# Minibinder variants against a LexA family protein

The target was a LexA family protein from Bacilli.

Target sequence: MPTNIIYPLGDNFERISIPLIGEIACGDPITAEENIEGYVEEIFEKPVPKGNLFALRCKGKSMEPTIHDGSIVTIREQPTVEDGEIAAVLVDGNNEATLKRVKHQGNLIMLMPDNKEFDPIILDKDNPGRIVGKAVHVSWSIK

Starting binder: GKSILEKLADLLIEAVAKSSKFVSPLQQLKAYFIVKRLKSKAKKARLKGKPDENKLEDFEKELKEGLKKNGFDVEKDLQILMDEVEKIVKNQ

Here is the predicted structure of the unmutated complex.
């Protein structure tokens, strides 16, 4: 007998199905090996994030304690982020995608890990990169 | 050492990173994941001692299917990637 009781959401909440498009390196620039594709459902208190949303699984510890290894991170597609925001970034010189906190410094963009054991990545003319979007939500299971 | 398909996947990853055709960074990220999945499959076949299980024709078919699933113009976008791979090989 199925016994899964589903309670209705409160008026201030919305369930959103977000495409999970892959696993991104949140650590050493070593390429993440696992391939995950599908959908995650997240419950947001209103107002929900606007824009085109997608999810990534974080592999690694470079954004700890803010984003734990194995977390699901929701990204809003956008071309720029403000200083102190966390972005999904394509780094051409390393042929990699990563999650980092962004800091603009003169003509440079610094991709800062929250974990001090990891080194920043400097984007400049010789090491260009592209911001894919802003991290707007993170979820993980406490083990 | 890497198999031939793993080496091709590495070239395609570099081509994705260098391609000006991908107007949207999200499209570029999607292409990156498509190729990484292909690399992972080729690596698993090599580590199981069966690298010939993943032939070039199957690799190409899966690449096309991944591009189509993710909204790419398969014929045009694949050609752009392969043209970029050719440039990379010439400069090596």
């Amino acid at each position: 007998m199925p016994t899964n009781i589903i309670y209705p959401l409160g008026d201030n909440f919305e369930r959103i199905s977000i495409p999970l498009i892959g696993e991104i390196a949140c650590g050493d620039p070593i390429t993440a090996e696992e391939n995950i594709e599908g959908y995650v459902e997240e419950i947001f208190e209103k107002p929900v994030p606007k824009g085109n949303l997608f999810a990534l699984r974080c592999k690694g510890k470079s954004m700890e304690p803010t984003i734990h290894d194995g977390s699901i991170v929701t990204i809003r597609e956008q071309p720029t982020v403000e200083d102190g925001e966390i972005a999904a970034v394509l780094v051409d010189g390393n042929n990699e995608a990563t999650l980092k906190r962004v800091k603009h410094q003169g003509n440079l963009i610094m991709l800062m890990p929250d974990n001090k054991e990891f080194d920043p990545i400097i984007l400049d003319k010789d090491n260009p990169g592209r911001i894919v979007g802003k991290a707007v939500h993170v979820s993980w299971s406490i083990k | 050492g890497k198999s031939i398909l793993e080496k091709l996947a590495d070239l395609l990853i570099e081509a994705v990173a260098k391609s000006s055709k991908f107007v949207s960074p999200l499209q570029q990220l999607k292409a990156y994941f498509i190729v990484k999945r292909l690399k992972s499959k080729a690596k698993k076949a090599r580590l199981k001692g069966k690298p010939d299980e993943n032939k070039l024709e199957d690799f190409e078919k899966e690449l096309k299917e991944g591009l189509k699933k993710n909204g790419f113009d398969v014929e045009k976008d694949l050609q752009i990637l392969m043209d970029e791979v050719e440039k990379i090989v010439k400069n090596q």

All structures and effects on binding described here were computed, and none was checked by experiment.

## Helix 2 and the loop before it

When Q28R was introduced, predicted binding became far looser than in the starting design, which stayed the incumbent. The binder's Gln28, in helix 2, had rested against the target's Leu90 and hydrogen-bonded to its Arg130. With arginine there, the complex could not be modeled reliably, so there were no new contacts to inspect. A longer, positively charged side chain was probably a poor neighbor for the target's own arginine.

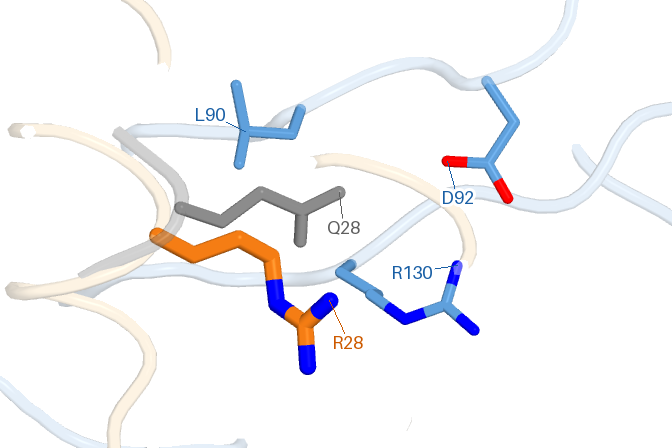
Q28R beside target Leu90, Asp92 and Arg130, with the old side chain in gray, the new one in orange and target residues in blue. In every panel, a dashed line is a polar contact in that particular model; a bond that most other predictions lack is treated as absent in the text.

S40L was a probable wash for predicted binding and was not kept. The binder's Ser40, farther along helix 2, had only grazed the target's Glu33 and Asn35, whereas leucine settled against target Glu33 and Glu34. Leucine gains most when it buries nonpolar surface, and these acidic neighbors likely offered little.

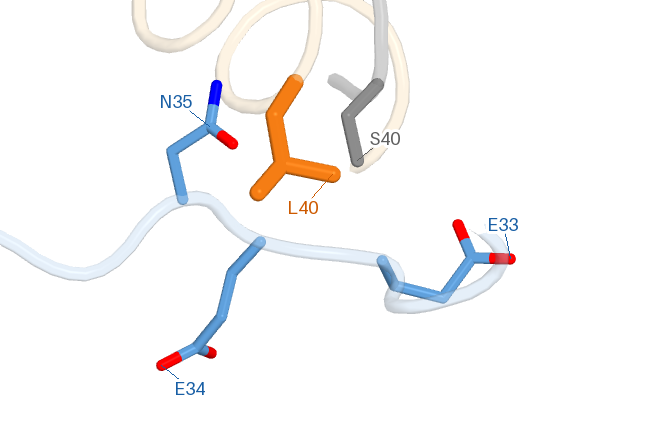
S40L with target Glu33, Glu34 and Asn35.

Next came S24L, and the result was modeled as a looser binder than the incumbent. The binder's Ser24, in the loop just before helix 2, made only marginal contact with target Glu77 and Arg130, and so did leucine. The contacts therefore did not explain the loss. One possibility was that a small, neutral serine suited the local geometry at the start of the helix.

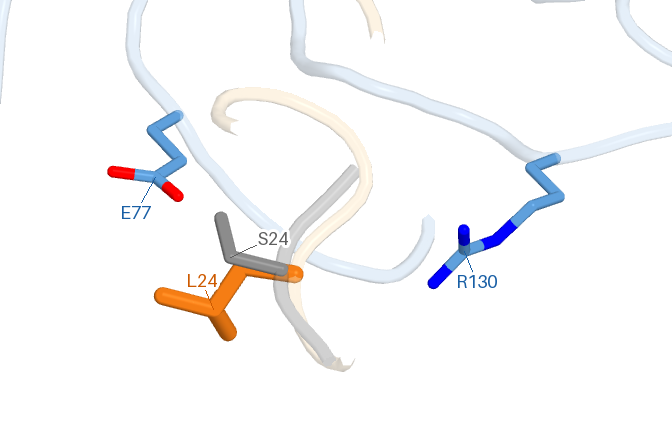
S24L with target Glu77 and Arg130.

Predicted affinity was roughly maintained after R37S, and the incumbent stayed. In helix 2, the binder's Arg37 had hydrogen-bonded to the backbone of target Ile21, lain against target Asn35 and Glu37, and formed a salt bridge with that glutamate. Serine touched only target Asn35, forming a hydrogen bond to it. The arginine's network seemed to be worth less than it looked, as often happens when polar groups compete with water.

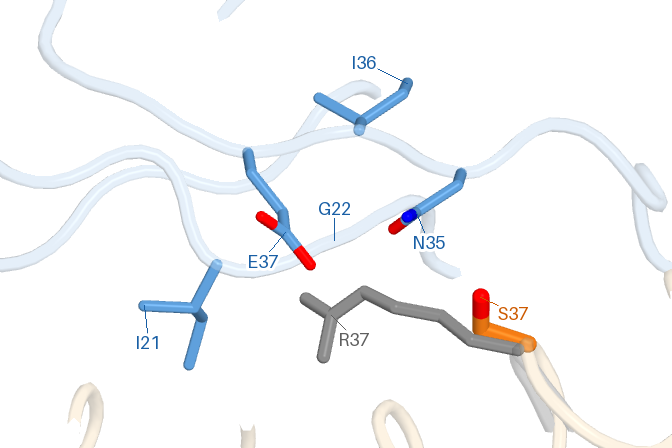
R37S with target Ile21, Gly22, Asn35, Ile36 and Glu37.

## The target's strands around Leu90 and Val132

Computed binding by the Q28L variant trailed far behind that of the incumbent, and no dependable bound structure emerged. Leucine might have preserved the contact between binder Gln28 and target Leu90, but its side chain could not hydrogen-bond to target Arg130. Together with Q28R, this suggested that the site needed glutamine's particular combination of shape and polarity.

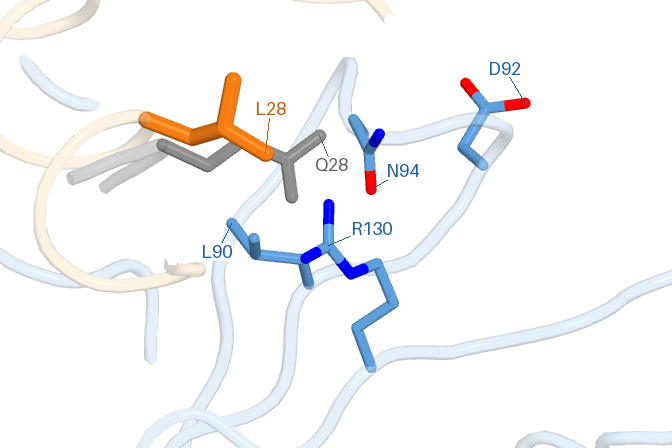
Q28L with target Leu90, Asp92, Asn94 and Arg130.

P25D rendered the binder far less sticky toward the target in the prediction. The binder's Pro25, at the start of helix 2, had nestled against target Arg130 and Val132, while the aspartate variant could not be placed with confidence. Proline offers a compact nonpolar ring and restrains the backbone. Losing both features, and bringing a charge toward a valine, plausibly accounted for the damage.

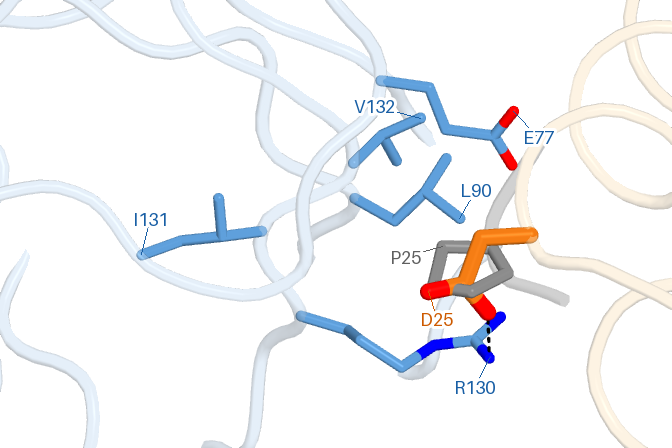
P25D with target Glu77, Leu90, Arg130, Ile131 and Val132.

Introducing L26H gave far looser predicted binding. The binder's Leu26, next along helix 2, had sat against target Phe54, Glu77 and Val132. With histidine, the bound arrangement was too uncertain to interpret. The likely trouble was that a flat, polar ring could not substitute for leucine on the greasy surface formed by the phenylalanine and valine.

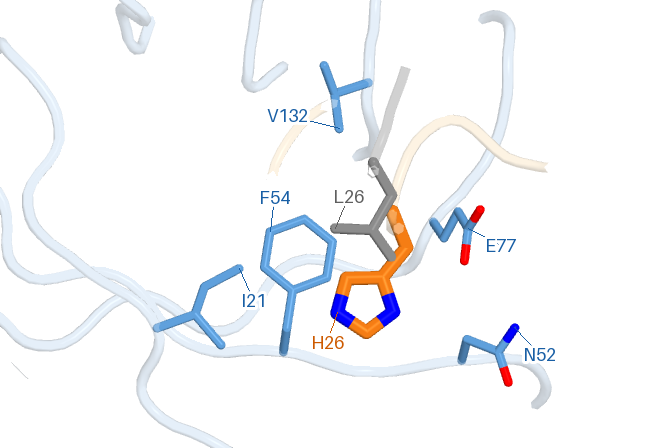
L26H with target Ile21, Asn52, Phe54, Glu77 and Val132.

## The surfaces near target Asn95 and Arg130

For Y32R, the prediction was a probable draw with the incumbent. The binder's Tyr32, in helix 2, had only brushed target Asn95. Arginine hydrogen-bonded to that residue's backbone and formed a salt bridge with target Glu96, while binder Ala17 and Gln28 picked up contacts with target Asn94. However, binder Leu29 came away from target Ile21 and Leu90. The polar gains and nonpolar losses may have canceled, and the mutation was not kept.

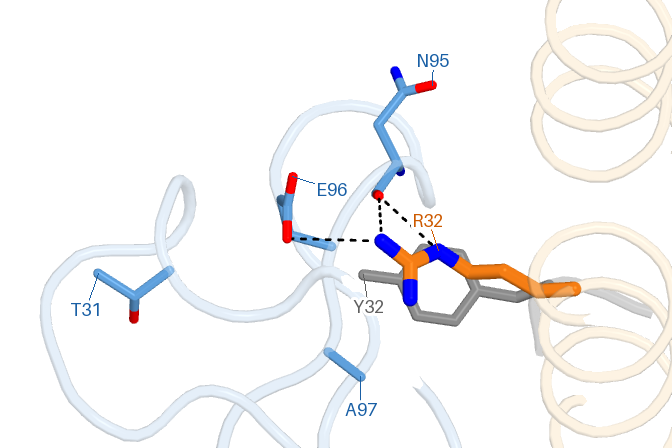
Y32R with target Thr31, Asn95, Glu96 and Ala97.

The next mutation evaluated was S24D, which gave a looser predicted binder than the incumbent. Where the binder's loop serine had hardly touched target Glu77 and Arg130, aspartate put a negative charge close to the glutamate. Binder Ala17 and Gln28 gained contacts around target Asn94, and binder Leu29 lost target Leu90. Repulsion may have contributed, but since uncharged leucine had also fared worse, a preference for serine itself fitted both results better.

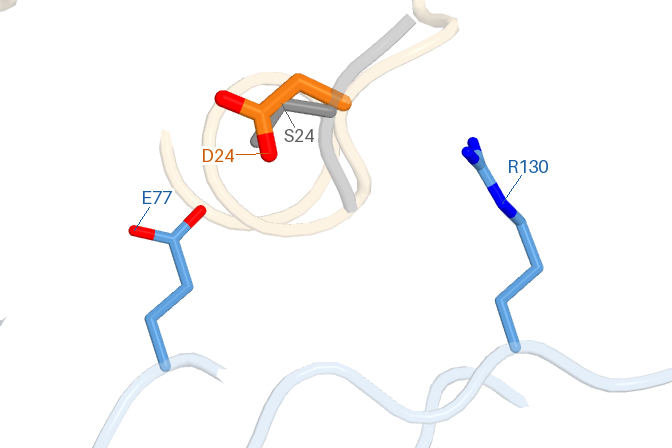
S24D with target Glu77 and Arg130.

Predicted affinity increased after V23F, and this variant became the incumbent. Binder position 23, in the same loop, hydrogen-bonded to target Arg130 through its backbone with either valine or phenylalanine. The new contacts lay in helix 1, where binder Ala17 met target Asn94 and Asn95 and made a backbone hydrogen bond to Asn94. The ring may have helped indirectly by changing how the binder sat. Similar Ala17 contacts had appeared in variants that did not improve, though, so they were at best a partial explanation.

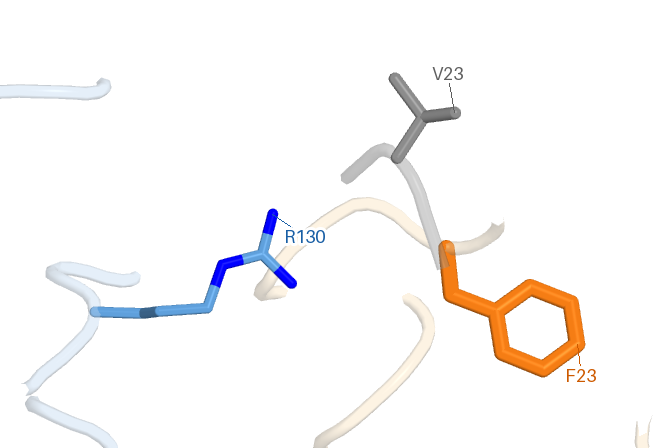
V23F with target Arg130.

Modeled binding by the Q28D variant, built on V23F, fell far short of the incumbent's. The binder's Gln28 had lain against target Leu90 and Arg130 and hydrogen-bonded to the latter. Aspartate formed a salt bridge with that arginine but gave up the packing, and binder Ala17 lost touch with target Asn95. Even a complementary charge was no substitute, presumably because glutamine had the length to fill the space while also making its hydrogen bond.

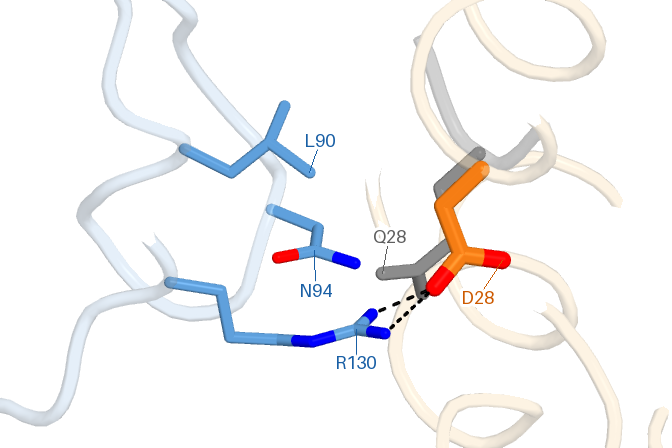
Q28D with target Leu90, Asn94 and Arg130.

Y32L made the binder stickier in the prediction, so V23F/Y32L became the incumbent. Tyrosine at binder position 32 had only skimmed target Asn95 and Glu96, whereas leucine fitted against both. The binder's Lys36 also gained a hydrogen bond to the backbone of target Asn95 and a salt bridge with target Glu96, and binder Lys44 hydrogen-bonded to the backbone of target Glu33. A smaller side chain may have let helix 2 seat more closely than either tyrosine or the long arginine allowed.

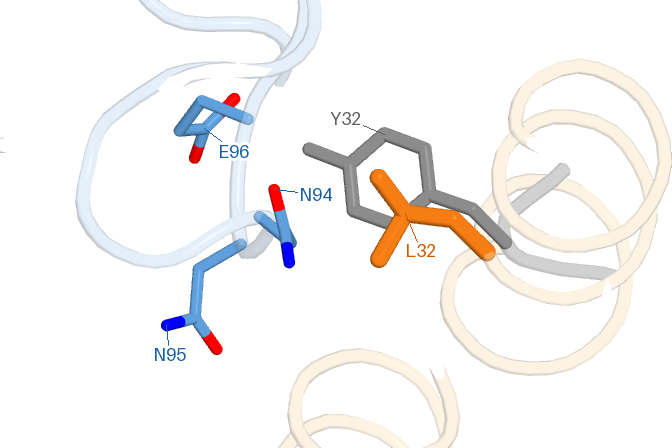
Y32L with target Asn94, Asn95 and Glu96.

## Helix 1 and the polar stretch of helix 2

When A17F was introduced, predicted binding tightened, making A17F/V23F/Y32L the incumbent. In helix 1, binder Ala17 had touched target Asn94 and Asn95, with a backbone hydrogen bond to Asn94. Phenylalanine gave up that bond and spread across target Leu90, Val91, Asp92, Asn95 and Glu96. Covering this broad, partly nonpolar patch was the likely benefit.

Helix 2 adjusted as well. Binder Ser40 now met target Glu33 and hydrogen-bonded to its backbone, while binder Leu32 left target Asn95, and binder Lys36 and Lys44 lost their hydrogen bonds to the target's backbone.

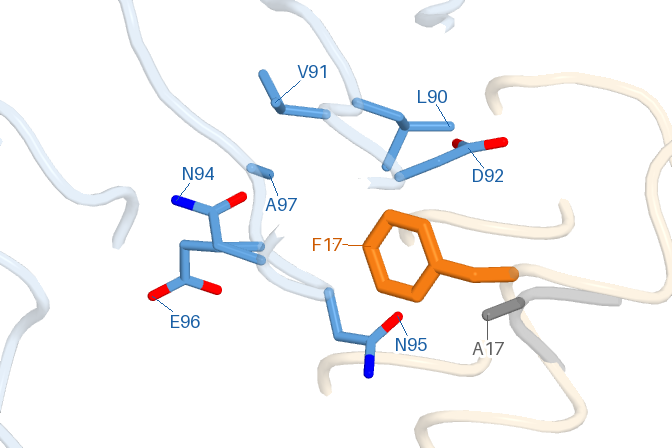
A17F with target Leu90, Val91, Asp92, Asn94, Asn95, Glu96 and Ala97.

F17M was a predicted impairment, so phenylalanine stayed. Methionine still reached target Leu90, Val91, Asp92 and Asn95 but missed Glu96, which binder Leu32 now touched. Binder Leu29 lost target Leu90, and the salt bridge from binder Lys36 and the hydrogen bond from binder Ser40 disappeared. A flexible chain probably filled this patch less well than a rigid aromatic ring.

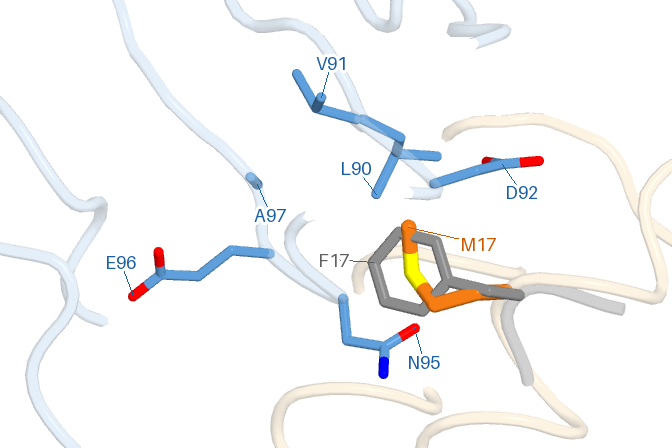
F17M with target Leu90, Val91, Asp92, Asn95, Glu96 and Ala97.

With R37Q, the resulting binder was modeled as about as tight as the incumbent, which was retained. Glutamine only grazed target Asn35 and Glu37, giving up the arginine's salt bridge and its hydrogen bond to target Ile21. Binder Ser40 also came away from target Glu33. As with R37S, removing polar contacts from this part of helix 2 appeared to cost little.

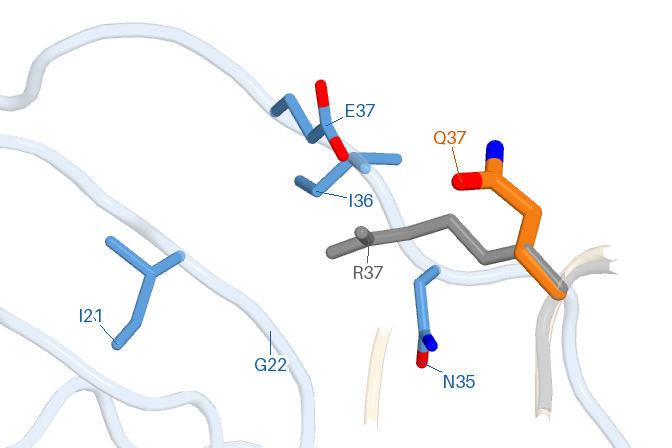
R37Q with target Ile21, Gly22, Asn35, Ile36 and Glu37.

Relative to the incumbent, predicted affinity decreased after I13F. The binder's Ile13, in helix 1, had scarcely reached target Asn95, and phenylalanine made fuller contact with it. In exchange, binder Lys36 lost its salt bridge with target Glu96, and binder Ser40 lost its hold on target Glu33. The extra bulk may have disturbed how the helices sat. Because R37Q had shed the Ser40 contacts harmlessly, the salt bridge was the more suspicious loss, although no variant tested it alone.

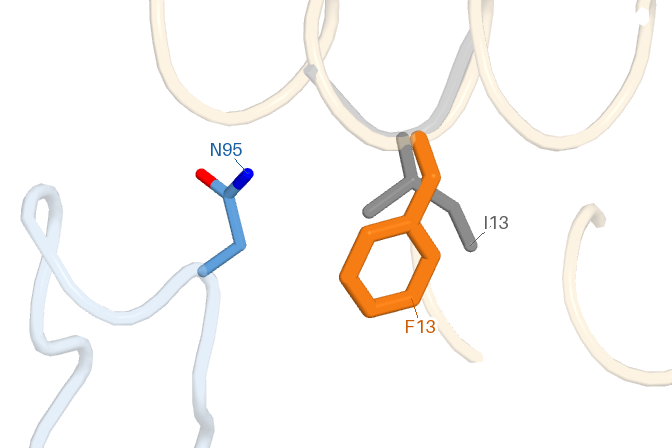
I13F with target Asn95.

## The interface as a whole

The best design overall was A17F/V23F/Y32L, which was predicted to bind far better than the starting design and had a confidently modeled interface.

Final binder: GKSILEKLADLLIEAVFKSSKFFSPLQQLKALFIVKRLKSKAKKARLKGKPDENKLEDFEKELKEGLKKNGFDVEKDLQILMDEVEKIVKNQ

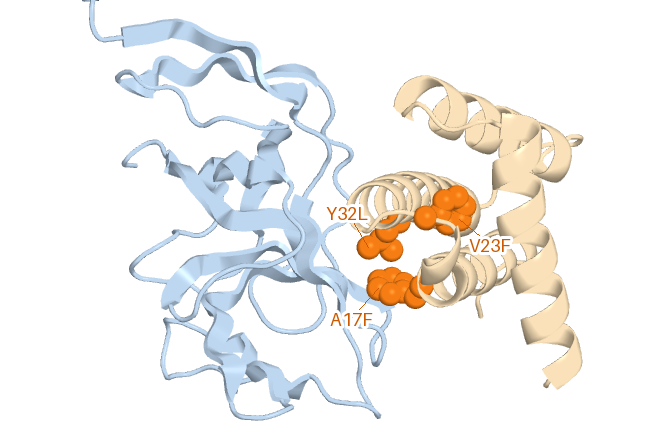
The final complex, with the target in pale blue, the binder in pale orange and the side chains changed by A17F/V23F/Y32L as orange spheres.

The predictions favored a binder anchored by the start of helix 2: Pro25 and a nonpolar Leu26 against the strands around target Phe54 and Val132, and Gln28 spanning target Leu90 and Arg130. Every replacement tried at these binder positions was heavily penalized. Binder Leu29 and Phe33 extended the nonpolar contact but were never mutated.

Around that anchor, the predictions favored an aromatic ring at binder position 17, a compact leucine at 32, phenylalanine at 23 for reasons the contacts left open, and serine at 24. Binder positions 37 and 40 tolerated the changes tried. The predictions argued against polar or charged replacements at 25 and 26, leucine or aspartate at 24, extra bulk at 13, and trading the fit of Gln28 for a salt bridge.